A binder for this site on nucleoside triphosphate pyrophosphohydrolase from Halolamina pelagica must satisfy backbone hydrogen-bonding groups, cover nonpolar side chains and accommodate nearby charges. The starting 63-residue minibinder lays a strand between two stretches of target backbone and rests two helices on the adjoining sheet. Structures and changes in binding are all computed, not measured.

Target: MPQLAFVGSSSTDDELLLVRRASDSGWELPGGRLEPGENPVPGLRREIDEETGLDVAVDEPVHTVAWRNDAGRDRFGVYYCCSTTDREVSLSAEHTTAEWTRPGVARRRLSDPQARGVERVMERSVSTL

Starting binder: PGADQVAYIEFDIPPKNYSRFLIVKEQFKGALRKAPPGETERIRSLEESIRELESWLDILKKQ

Computed backbone of the complex, before any changes:
């Protein structure tokens, strides 16, 4: 079963989860910062579980970005394609809303660089019909 | 039934994160090896990210 079929079926599994920050009402993908000593895949699973309660299988990385944040620190981000067998979300206090959305809607709600991460996943569609 | 998801991790670019860049580069190389030959845009995107990672690794190696 290829994880390359991120939006590959004609079912509701072609949707992405977005979460809305409590602090500024902005939409974002689930994710966050690695802790000291933490490797990328375990850290990603931890962040998604903490934020949404979902248990995800991490498939493949799809996008990288480097930027300087408002505090002047250089940051590096890696976006991964993931999958889950459950869509029931239990949000942490950091977010007020969770919504499963179509990729086009997600791209329009998100700012760069996250919107670009969604575009990279959309480019990998393996829907055959 | 599965629900696909895009998620991200981020970390600072100071030198002590060199090993994380290596790990991520190997993950991208693995993804590139799995990419079907006809998925041209996917291949280009993966190659772009590998080049970015190599550039950062070169910079961090000198610190």

Each mutant is compared with the baseline, the best design so far. Mutated positions are the binder's, and their contact partners are the target's.

## Mutant 1: E10D, I13L, E52F

Strand residue E10 pairs with the backbone of target G32 and L34, loop residue I13 contacts D74–F76, and helical E52 hydrogen-bonds to T64. The mutant ranks worse. D10 keeps only a salt bridge to R75, and L13 loses steady contact, probably outweighing the broader packing of F52.

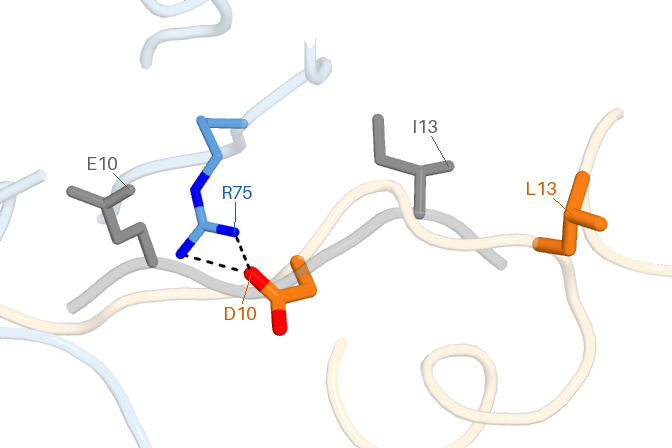
E10D and I13L near target R75, with the old binder overlaid on the new pose, old side chains gray, new ones orange and target residues blue. In every panel, a dashed line is a polar contact in that particular model; the text counts only contacts that most of the models share.

## Mutant 2: F28M, E41H, R42Q

In the helices, F28 covers target P61–T64 and V78, E41 lies near E123, and R42 forms a salt bridge with E60. This combination ranks far worse. M28 reaches only P61 and T64, suggesting that a flexible chain replaces the broad ring poorly. Q42 also loses the bridge.

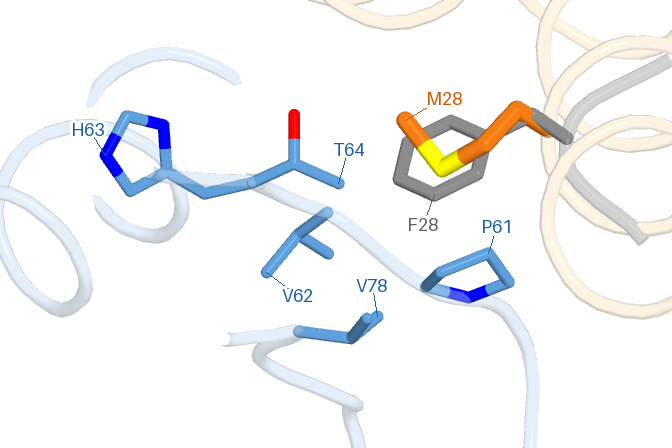
F28M beside target P61–T64 and V78.

## Mutant 3: Q5L, I9V, Q27H

Q5 hydrogen-bonds to target L17's backbone, I9 packs against L34, L44, V78 and Y80, and Q27 hydrogen-bonds to Y80. The result ranks better, and all three mutations enter the baseline. L5 reaches a nonpolar pocket of L17, I48, L54 and V56, plausibly the main gain, though no mutation is tested alone. V9 trades some packing for P40, while H27 preserves the bond to Y80.

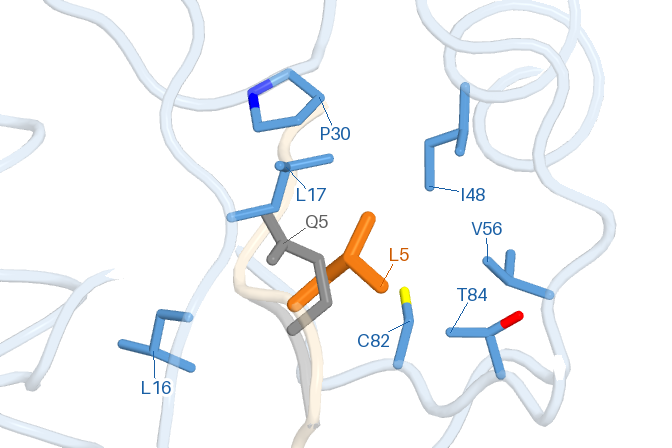
Q5L among target L17, I48, V56 and C82.

## Mutant 4: L5M, D12E, E39D

L5 occupies that pocket, D12 pairs with target R33, R73 and R75, and E39 grazes R124. These changes rank worse. M5 gains P30 and W100 but loses V56, E12 loses R33, and binder D4's backbone bond to L17 disappears. The longer side chains may unsettle the strand.

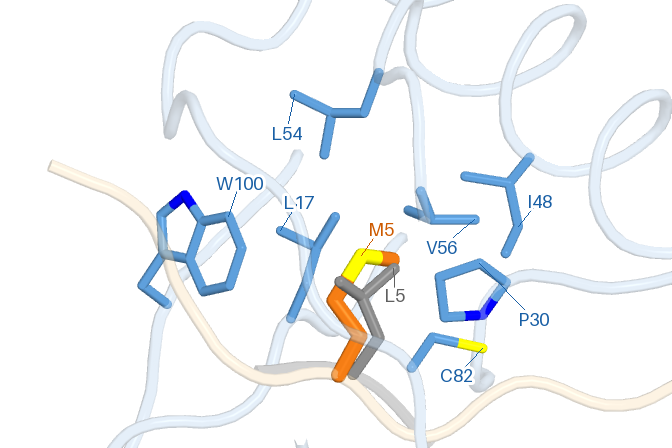
L5M among target L17, I48, L54 and W100.

## Mutant 5: D4E, R42E, E48Q

D4 bonds to the backbone of target L17, C82 and T84, R42 pairs with E60, and E48 hardly reaches R120. The mutant ranks worse. E42 finds a new salt bridge with R124, but E4 loses its backbone bonds, which likely loosens the start of the strand.

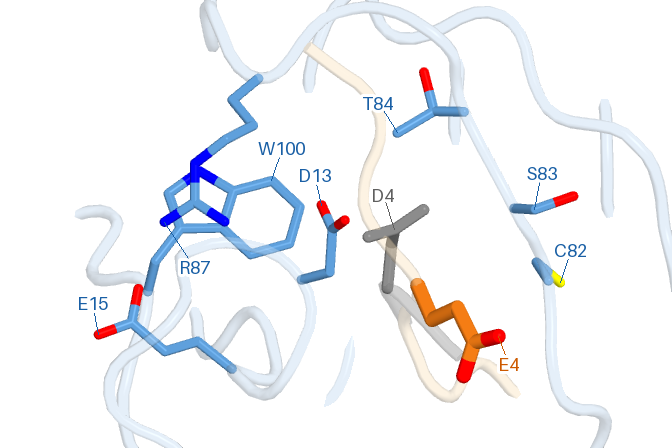
D4E near target C82, S83 and T84.

## Mutant 6: L5K, Y8F, L53N

L5 sits in its pocket, Y8 lies along target L29–G32 and Y79, and L53 rests on F76. Together the mutations rank far worse. K5 leaves the pocket, F8 pairs with target L4 instead of P30 and G32, and N53 scarcely meets F76. The cost of burying lysine's charge may drive this rearrangement.

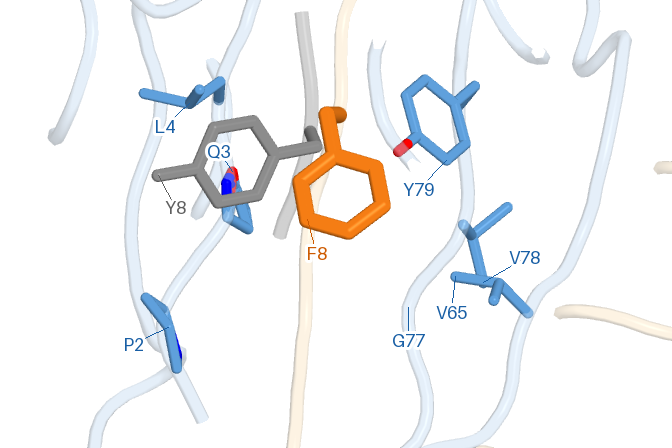
Y8F near target Q3, L4, V65 and Y79.

## Mutant 7: A3P, Y8W, E52H

Loop residue A3 touches target C81, Y8 contacts L29–G32 and Y79, and E52 bonds to T64. This mutant ranks better and becomes the baseline. P3 adds V121, W8 adds hydrogen bonds to the backbone of L29 and P30, and H52 keeps its T64 bond while covering V65 and A66. Rings that combine packing with hydrogen bonding seem well suited here, although the credit cannot be divided.

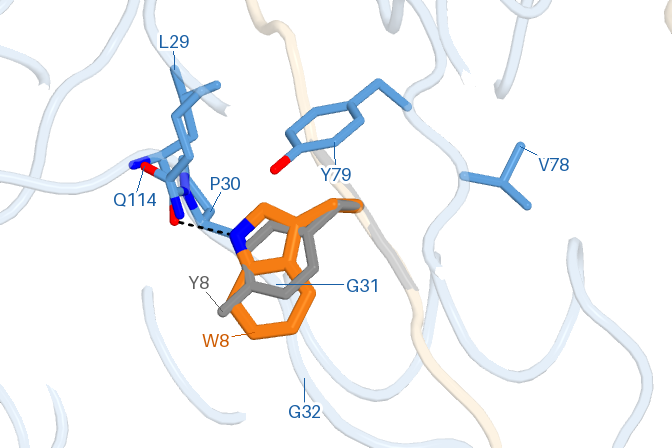
Y8W against target L29–G32 and Y79.

## Mutant 8: L5V, F28L, L46F

L5 fills its pocket, F28 spans target P61–T64 and V78, and L46 skims P61. The new design ranks worse. V5 no longer reaches the pocket, and L28 retains only P61 and T64. F46 picks up P61–H63, apparently too little compensation for the two smaller side chains.

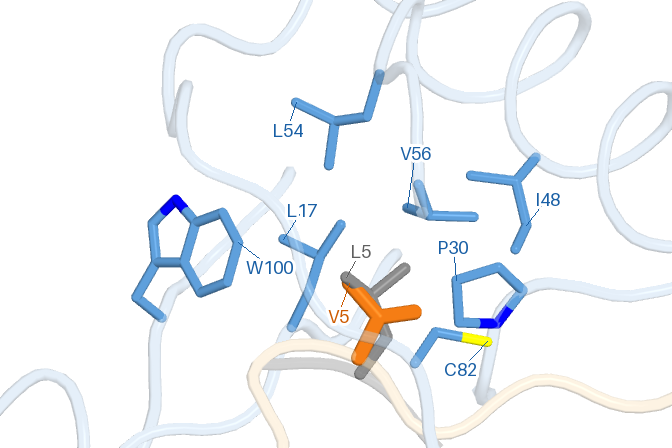
L5V near target L17, I48, L54, V56 and W100.

## Mutant 9: P3E, D12E, R42K

P3 packs against target C81 and V121, D12 pairs with R75, and R42 with E60. The set ranks far worse. K42 keeps its bridge and E12 switches to R73. E3 pairs with R87 but approaches the like-charged D13, while binder D4 loses its backbone pairing, a likely source of the penalty.

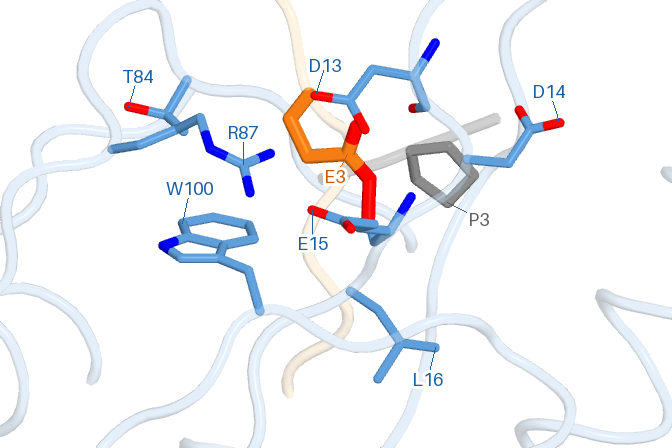
P3E near target D13, T84, R87 and W100, with the old binder overlaid on the new pose.

## Mutant 10: L5I, E39Q, E41D

L5 lines the pocket, while E39 and E41 lie peripherally by target R124 and E123. The mutant ranks about the same, leaving the baseline in place. I5 keeps L17 and I48 and trades L54 and V56 for W100, suggesting that isoleucine is an adequate substitute.

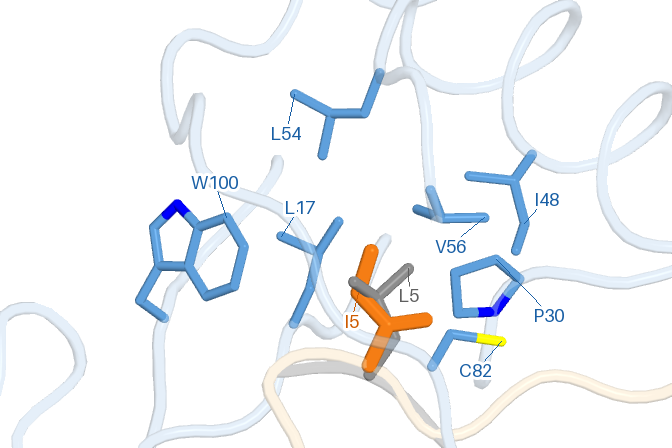
L5I among target L17, I48 and W100.

## Mutant 11: L5Q, A7G, H52N

L5 and A7 both touch target I48, A7 also meets L44, and H52 covers T64–A66 and F76. This variant ranks far worse. Q5 and G7 form backbone bonds with target G8 and F6, but both lose I48, and N52 merely brushes T64. Lost nonpolar packing probably dominates.

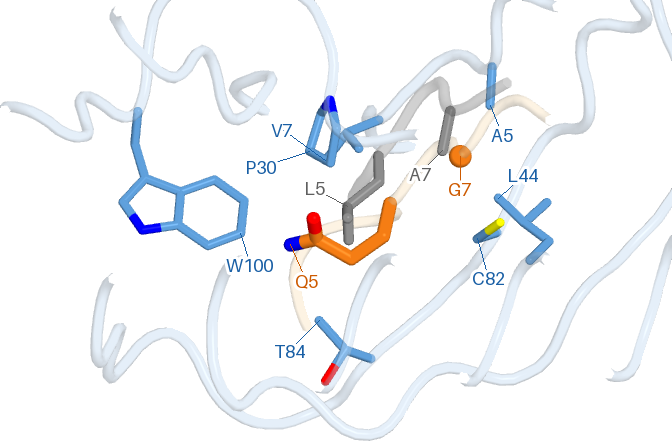
L5Q and A7G near target V7, L44, C82 and W100.

## Mutant 12: A7E, F11V, D12G

A7 faces target L44 and I48, F11 lies between L34 and F76, and D12 pairs with R75. The mutant ranks far worse. The binder shifts, with V11 and G12 losing their former partners. A carboxylate beside L44 and the missing aromatic ring could each destabilize the strand.

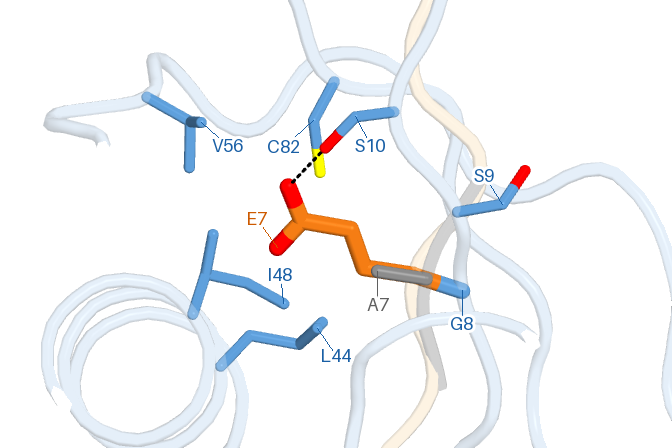
A7E near target G8, S9, L44 and C82.

## Mutant 13: L5Q, E10S, K34R

L5 holds the pocket, E10 contacts target R33, W67 and R75, and K34 barely reaches E60. These substitutions rank worse. R34 gains a salt bridge with E60, but Q5 gives up the pocket and S10 replaces its R75 bridge with a hydrogen bond. The strand's losses appear to matter more.

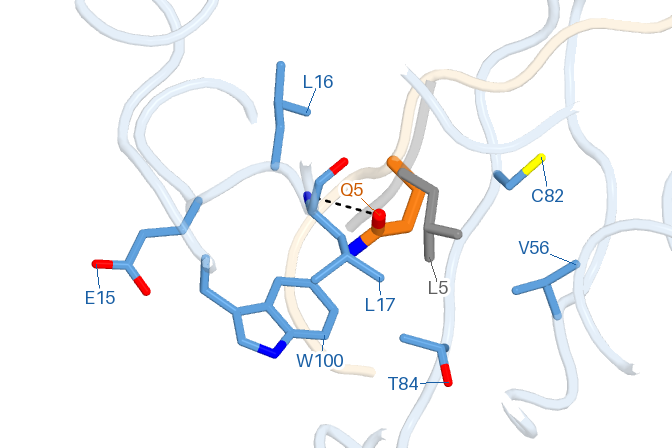
L5Q near target L17, V56 and C82.

## Mutant 14: I13V, V24Y, E41Y

I13 contacts target D74–F76, V24 packs against P40 and V78, and E41 neighbors E123. The design ranks worse. V13 keeps its contacts and Y24 adds Y80, yet binder A7, V9 and F11 each lose packing. The bulky Y24 may crowd the strand.

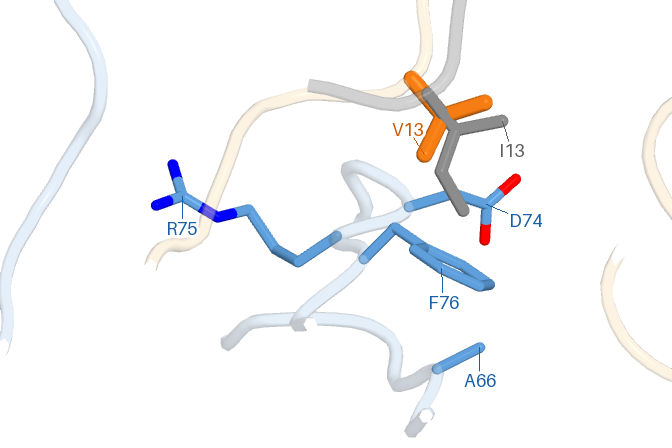
I13V beside target D74, R75 and F76.

## Mutant 15: D4N, V24Y, R42L

D4 adds a salt bridge with target R87 to its backbone bonds, V24 meets P40 and V78, and R42 pairs with E60. This trio ranks far worse. Both bridges vanish, N4 loses its bond to L17, and binder V9 again loses P40. Lost charge pairing and crowding by Y24 may both contribute.

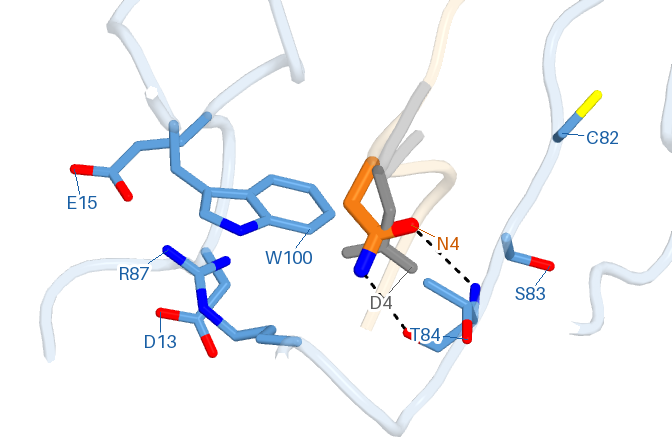
D4N near target C82, T84 and R87.

## Mutant 16: D4I, G38F, E41H

D4 bonds to target L17, C82, T84 and R87, G38 has no stable partner, and E41 lies near E123. The mutant ranks far worse. The binder moves, and I4 contacts E15 and L16 instead, while F38 and H41 make no lasting contact. Removing aspartate's polar network is a plausible cause.

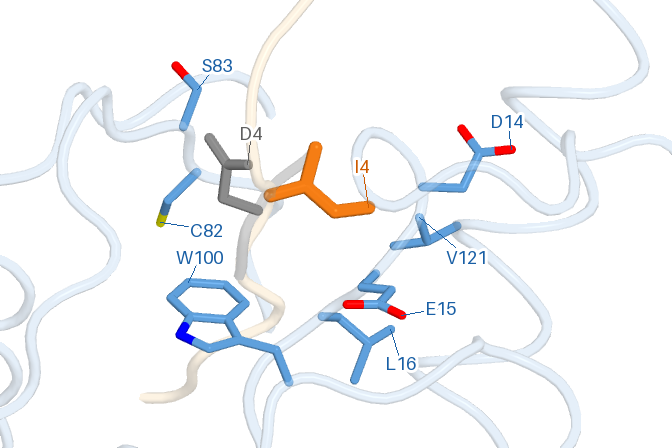
D4I near target E15, L16 and C82.

## What the target favors

The best design is mutant 7, which carries A3P, Q5L, Y8W, I9V, Q27H and E52H and ranks far better than the start.

Final binder: PGPDLVAWVEFDIPPKNYSRFLIVKEHFKGALRKAPPGETERIRSLEESIRHLESWLDILKKQ

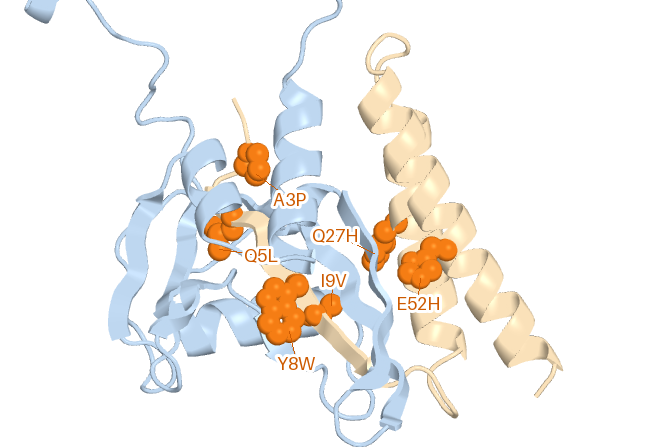
The final complex, with the target pale blue, the binder pale orange and side chains changed from the start shown as orange spheres.

Because mutations come in groups, individual preferences remain inferences. The predictions favor an intact binder strand from positions 4 to 12, paired with target backbone on both sides. Position 5 suits leucine or isoleucine against target L17 and I48, position 7 alanine, position 8 tryptophan along L29–G32, and position 11 an aromatic ring between L34 and F76. Proline suits position 3. D4, E10 and D12 supply acids for target R87 and R75, and side-chain length seems to matter as well as charge.

On the helices, the predictions favor compact V24, a broad ring at 28, and histidine at 52, which both packs and hydrogen-bonds to target T64. They disfavor polar or undersized residues at 5, glycine or charge at 7, bulk at 24, and replacing D4. New peripheral salt bridges do not appear to repay a disturbed strand.